# Side-chain replacements in a minibinder for an HPr family protein

The target was an HPr family phosphocarrier protein from an Oscillospiraceae bacterium.

Target sequence: MSVNGNFVYEIEIDTMQDAKELVGIATKLKGKIVLKSGTKFSVNAKSLLGVMLAKKLNWADLKIVMEQDHYHEFEKYIKN

Starting binder sequence: SVVPSAAVRRGMRRFRRALLIPNPSEDDILAAQRAVRELDDEILRAYGLDPAAATPAEPFRAQIGMLALFGMPGRGFRRLDEAIERRRRQ

Predicted structure:
Amino acid sequence: MSVNGNFVYEIEIDTMQDAKELVGIATKLKGKIVLKSGTKFSVNAKSLLGVMLAKKLNWADLKIVMEQDHYHEFEKYIKN
Amino acid sequence: SVVPSAAVRRGMRRFRRALLIPNPSEDDILAAQRAVRELDDEILRAYGLDPAAATPAEPFRAQIGMLALFGMPGRGFRRLDEAIERRRRQ
Repeated sequence: MSVNGNFVYEIEIDTMQDAKELVGIATKLKGKIVLKSGTKFSVNAKSLLGVMLAKKLNWADLKIVMEQDHYHEFEKYIKN
Repeated sequence: SVVPSAAVRRGMRRFRRALLIPNPSEDDILAAQRAVRELDDEILRAYGLDPAAATPAEPFRAQIGMLALFGMPGRGFRRLDEAIERRRRQ
């Protein structure tokens, strides 16, 4: 689904290891990739420290926002 | 090999302190986000990389390598959680 020229999916990250794996995927992909919670909280999905912060603070209703559609690479984290 | 700069050491302290806030406010979270962005840049600079470069230089490898120097590989996440819990009990 495209919103304001970005591709947005609702995601769930169960463990800190899942967070690390997500970052590892994101760093290999083109384009800006951001994790958001609400309207104010965001971290670069390519930042291990940023995603660790988001997971440790237990951000709710996480969304992955991408300039290019990498749905298949993040499919295991995407909610149905 | 890479040695942590003073800026990286300061940034790592700020990051750890942000995680110790038991009920962080919105402002605390926003400040933590800024601290992480600054720390990410300083880690890249410690590896001789320009944070403003268009290509995604190996930021994941740089972060993993730098966290290892602070004893924060996979087990480092668990140790940080334990330290946070111990502080909250004091």

All structures and outcomes below were computed from models of the binding interface, not measured.

## L30S/L67F

In the starting binder, L30 on helix 2 lay against target F41, and L67 on helix 3 against target L48 and L49. Once both replacements were made, the binder was predicted to grip the target far more loosely. The variant could not be placed reliably, so contacts offered no explanation. The starting binder remained the working design.

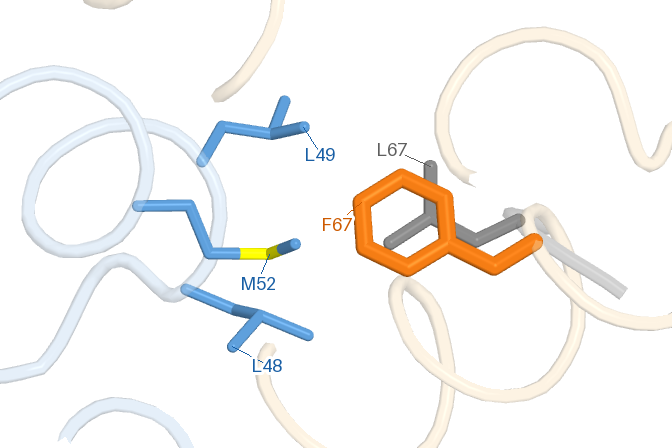
L67F near target L48, L49 and M52, with the old side chain gray, the new one orange and target residues blue. Throughout, dashed lines are the polar contacts of just the one model drawn; the text counts only contacts that most of the models share.

## F15H/L39M

Binder F15, on helix 1, met target L49 and M52, while L39 on helix 2 also touched L49. Taking on this pair brought a large predicted loss of binding, and it was dropped. No dependable pose emerged, though a polar histidine may have suited this hydrophobic patch poorly.

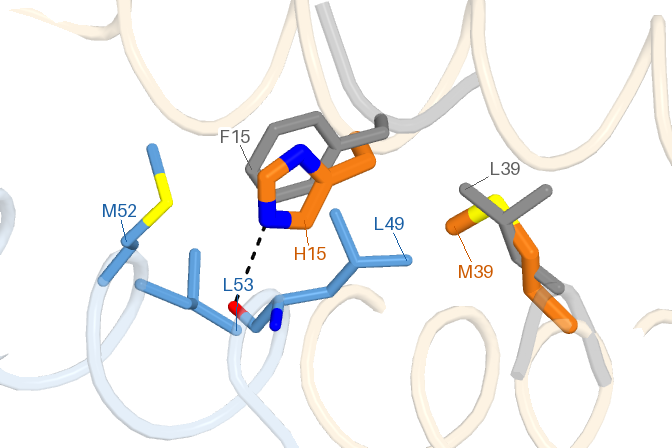
F15H/L39M near target L49, M52 and L53.

## L30A/F77L

Binder L30 rested on target F41, and F77 on helix 4 contacted target M16 and M52. The modelled interface after these replacements was more stable, and the variant became the working design.

A30 made no lasting contact, while L77 lay along target M16, Q17 and K20. Binder L19 reached target M52 and the I21 backbone hydrogen-bonded to target K56, although binder E26 lost target K40 and F41. Smaller side chains may have let the binder settle differently, but neither replacement could be credited alone.

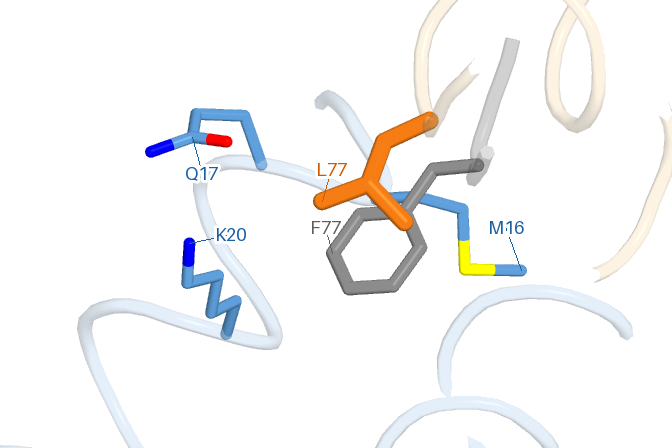
F77L near target M16, Q17 and K20, with the old binder overlaid on the new pose.

## A18L/L67F

Binder A18, on helix 1, only grazed target K56, whereas L67 now touched target L48, L49 and M52. With both replaced, predicted binding was sharply reduced, and the variant was set aside. L18 found no partner, F67 kept only M52, and binder F15 and L19 lost M52. Both variants carrying L67F had fared badly, suggesting that the rigid ring fitted poorly beside the target's leucines.

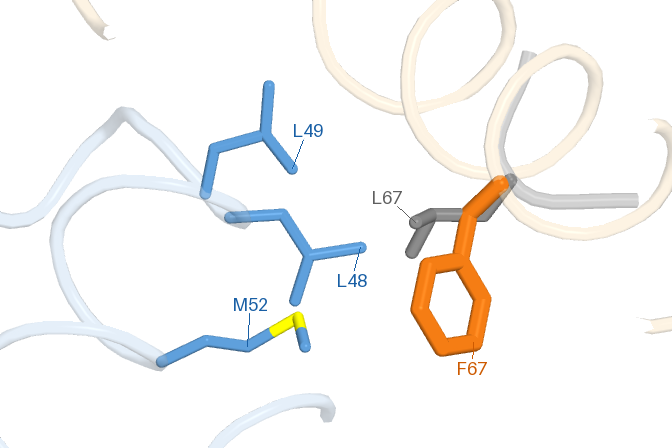
L67F near target L48, L49 and M52.

## S1N/A57E

Binder S1 had no regular target contact, and A57 on helix 3 brushed target T27. Binding of this variant was expected to decrease, so it was not kept. N1 stayed free and E57 reached target K28, but helix 4 lost contacts with target T15 and M16, including a hydrogen bond from D81. A gain at the rim may have come at the cost of a shifted pose.

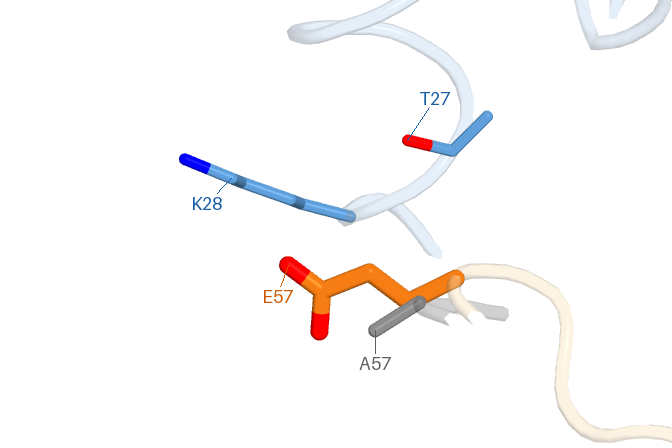
A57E near target T27 and K28.

## D40L/F60Y

Binder D40, on helix 2, hydrogen-bonded to target S47, and F60 on helix 3 covered target K20, V23, G24 and T27. The prediction for this pair was that binding deteriorated severely, and it was discarded. The pose was too uncertain to interpret, but leucine could not supply that hydrogen bond, and tyrosine's hydroxyl may have been awkward to bury.

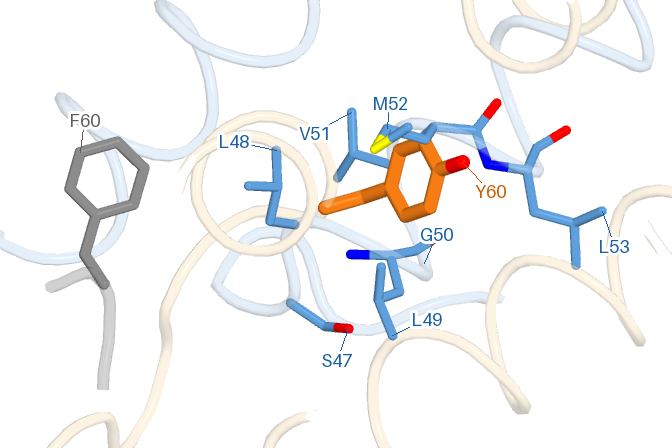
F60Y near target residues S47 through L53, with the variant overlaid on the earlier design's pose.

## L19Q/A32F

Binder L19, on helix 1, touched target M52 and K56, with a backbone hydrogen bond to the latter, and A32 on helix 2 sat against target L53. With these replacements, the predicted grip was much looser, and the working design stood. No trustworthy pose was found. Glutamine may have weakened a nonpolar contact, or phenylalanine overfilled the space beside L53.

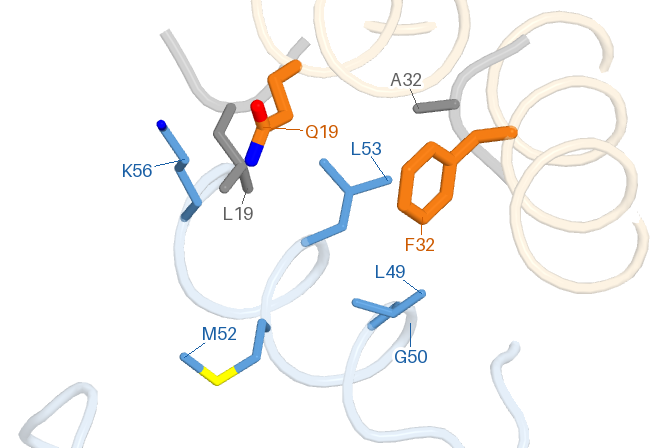
L19Q/A32F near target L49, G50, M52, L53 and K56.

## D40E/P59S

Binder D40 hydrogen-bonded to target S47, while P59 on helix 3 had no persistent target contact. The computed result was an improvement in binding, and both replacements were carried forward.

E40 preserved the hydrogen bond and S59 stayed free. Binder E26 regained its salt bridge with target K40, L19 traded target M52 for L53, and L77 lost target K20. The longer acid may have reached S47 more comfortably, or removing proline may have relaxed helix 3; the two effects were not separated.

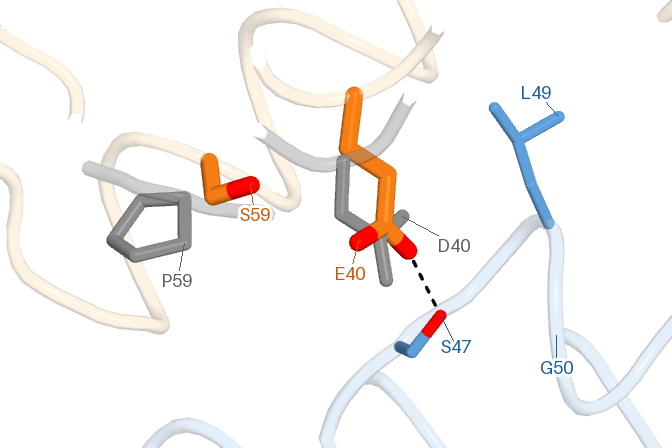
D40E/P59S near target S47, L49 and G50.

## V36H/D81S

Binder V36, on helix 2, met target L49, and D81 on helix 4 had no consistent partner in this model. After these replacements the predicted interface was far less stable, and they were dropped. H36 touched target L49 and G50, S81 made no contact, and binder E26 lost target F41. A larger, polar ring probably crowded a site that valine already filled.

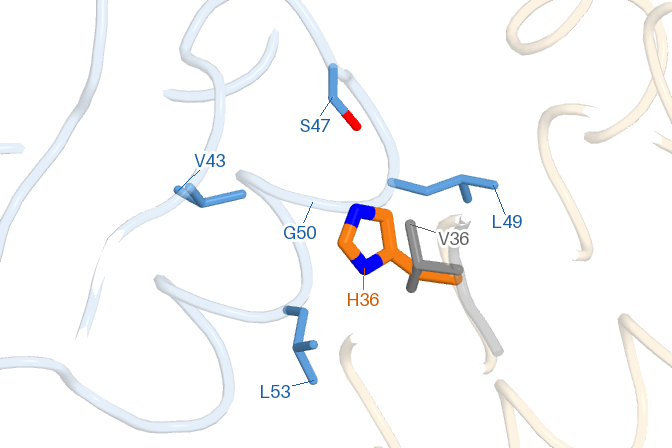
V36H near target V43, S47, L49, G50 and L53.

## L77D/I84F

Neither binder L77 nor I84, both on helix 4, held a regular target contact in the working design. With both replaced, predicted binding was roughly maintained, and the variant was not adopted. D77 and F84 also stayed clear of the target, which probably explained why such different chemistry mattered so little.

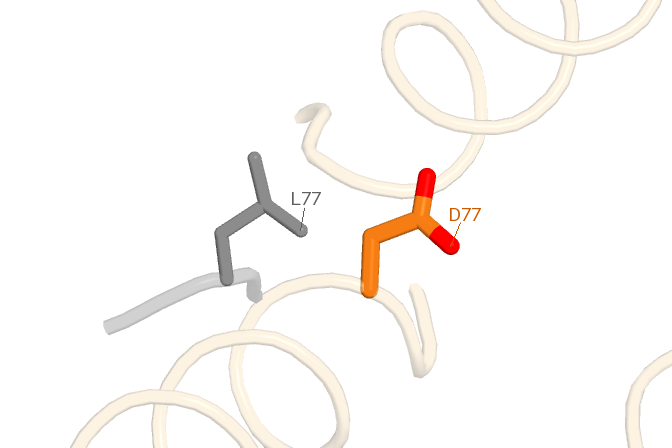
L77D, with the old binder overlaid on the new pose and no target residue close enough to draw.

## E40F/I64M

Binder E40 hydrogen-bonded to target S47, and I64 on helix 3 leaned on target L48. Binding was expected to fall steeply for this variant, which was rejected. M64 kept L48 and added target K20, but F40 merely skimmed S47. As with D40L, losing the hydrogen bond was a likely cost, although neither replacement at position 40 was tested alone.

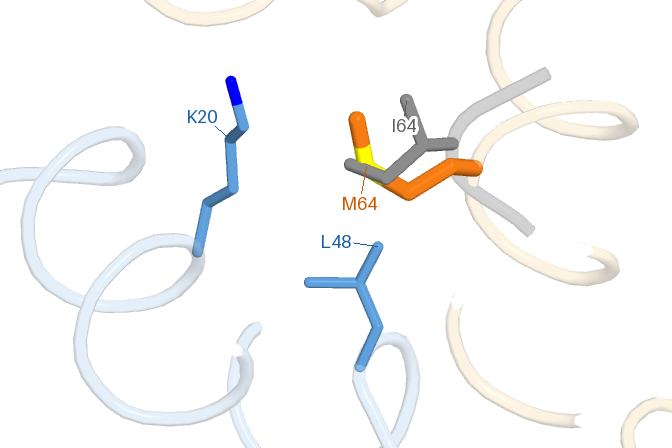
I64M near target K20 and L48.

## V36L/L67E

Binder V36 touched target L49, and L67 spanned target L48, L49 and M52. Here predicted binding deteriorated greatly, leaving the working design unchanged. L36 contacted L49 and G50, as histidine had, and E67 lost the patch altogether. Crowding at position 36 and a charge facing nonpolar residues could both have contributed.

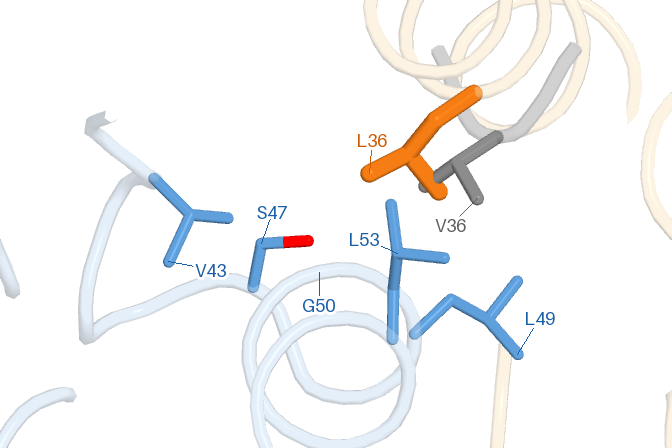
V36L near target V43, S47, L49, G50 and L53.

## P56A/L67A

Binder P56, on helix 3, lay against target T27 and K46, and L67 against target L48, L49 and M52. Once both became alanine, the binder was predicted to hold the target more loosely, and the pair was not kept. A56 retained both partners while A67 retained none, suggesting that position 67 needed more reach than a methyl group.

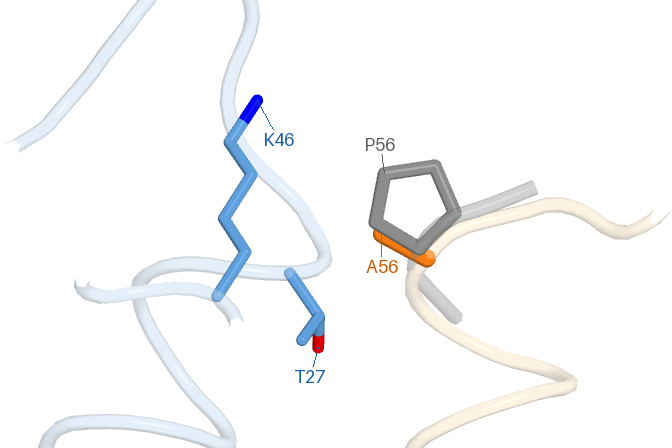
P56A near target T27 and K46.

## L20E/L67E

Binder L20, on helix 1, had no lasting target contact, while L67 covered target L48, L49 and M52. Introducing glutamate at both gave a predicted loss of binding, and the variant was dropped. E20 stayed free, E67 formed a salt bridge with target K20, and binder Q63 lost its hydrogen bond to the target L48 backbone. The new ion pair apparently did not repay these losses. The milder decline than with V36L/L67E hinted that V36L had carried its own cost.

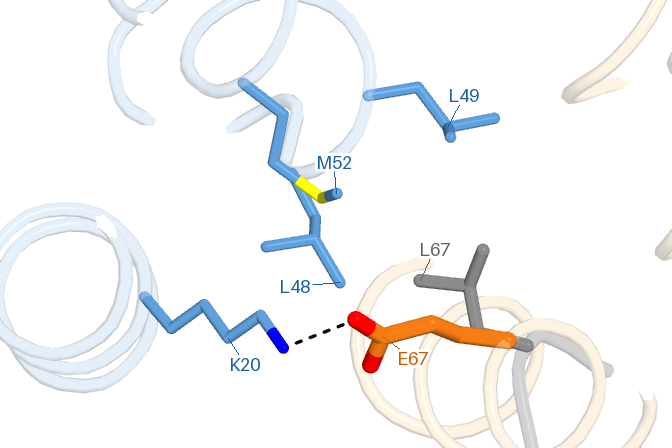
L67E near target K20, L48, L49 and M52.

## E26R/L67N

Binder E26, on helix 2, touched target F41 and formed a salt bridge with target K40; L67 sat on target L48, L49 and M52. The modelled interface was less stable after these replacements, so neither was retained. R26 put a positive charge beside K40, and N67 disengaged. Repulsion and lost hydrophobic contact were both plausible causes.

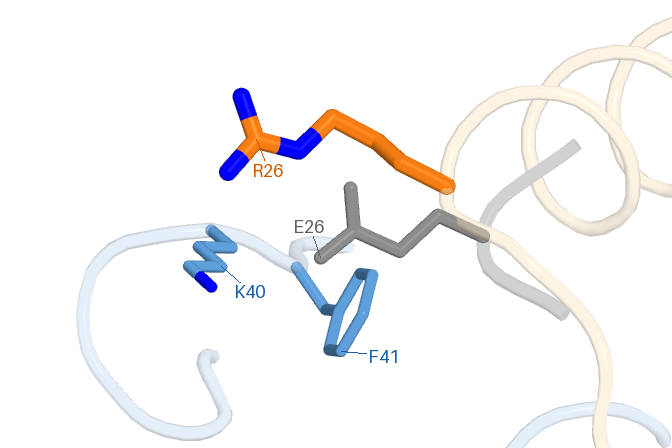
E26R near target K40 and F41.

## I21L/A35L

Neither binder I21, in the loop after helix 1, nor A35 on helix 2 kept a regular target contact in the working design. With these replacements applied, predicted binding was enhanced, and the variant became the working design.

The L21 backbone hydrogen-bonded to target K56, while L35 stayed off the target. Binder P24 gained K56, L19 regained target M52 and L77 regained target K20, though E26 lost target F41. The benefit seemed indirect, perhaps from a better-seated loop or altered packing within the binder, and could not be assigned to either leucine.

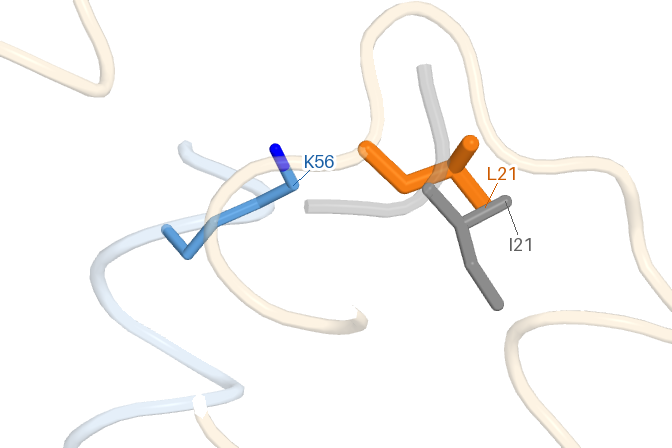
I21L near target K56.

## L19Y/P22A

Binder L19 contacted target M52, L53 and K56, and P22 in the following loop lightly touched K56. Binding was expected to decrease with this pair, which was not carried forward. Y19 kept L53, K56 and the backbone hydrogen bond but exchanged M52 for target M16. A22 made no contact, and binder P24 lost K56. Tyrosine may have fitted less snugly, or the loop may have loosened without proline.

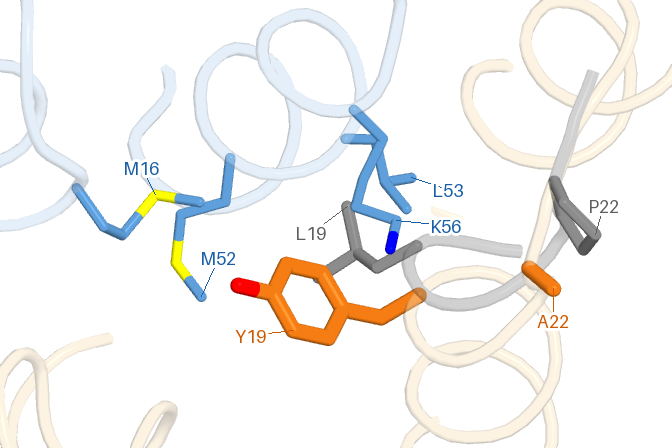
L19Y/P22A near target M16, M52, L53 and K56.

## The final design

The best design overall came from the I21L/A35L variant and carried I21L/L30A/A35L/D40E/P59S/F77L. Its interface was modelled with confidence, and its predicted binding was far better than that of the starting binder.

Final binder sequence: SVVPSAAVRRGMRRFRRALLLPNPSEDDIAAAQRLVRELEDEILRAYGLDPAAATPAESFRAQIGMLALFGMPGRGLRRLDEAIERRRRQ

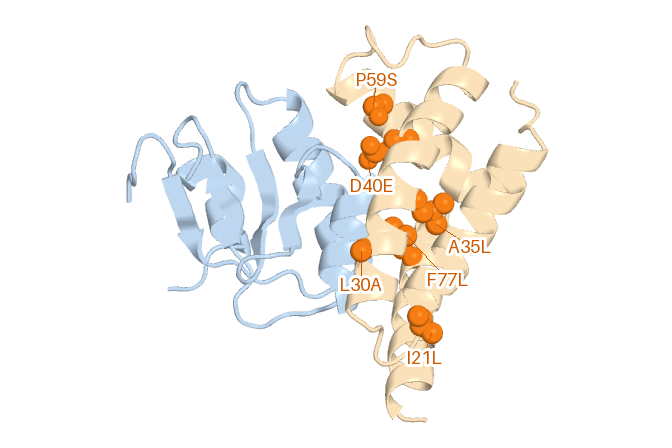
The whole final complex, with the target pale blue, the binder pale orange and side chains that differ from the start as orange spheres.

## What the predictions favored for this target

The predictions favored close-fitting nonpolar side chains over target L48, L49, M52 and L53, supplied by binder F15, L19, A32, V36, L39, I64 and L67. Binder F60 extended that surface toward target V23 and T27, and I29 covered target F41 and L57. Leucine suited position 67, where every variant with an aromatic, small, polar or charged substitute fared worse. Leucine at 19 and compact residues at 32 and 36 were also preferred.

Around this core, the models favored an acid at binder position 40 for target S47 and another at 26 for target K40. Binder Q33 and Q63 hydrogen-bonded to the target backbone at S42 and at L48 and L49, respectively, and the backbones of binder L19 and L21 engaged target K56. Helix 4 met target M16 through L77, L80 and D81 in the final model, but its contacts varied between designs, and positions 77 and 84 had tolerated replacement.

The changes to avoid were extra bulk or polarity in the hydrophobic core, a nonpolar residue facing target S47, and a positive charge beside target K40. Since replacements always came in pairs, these single-position preferences remained inferences.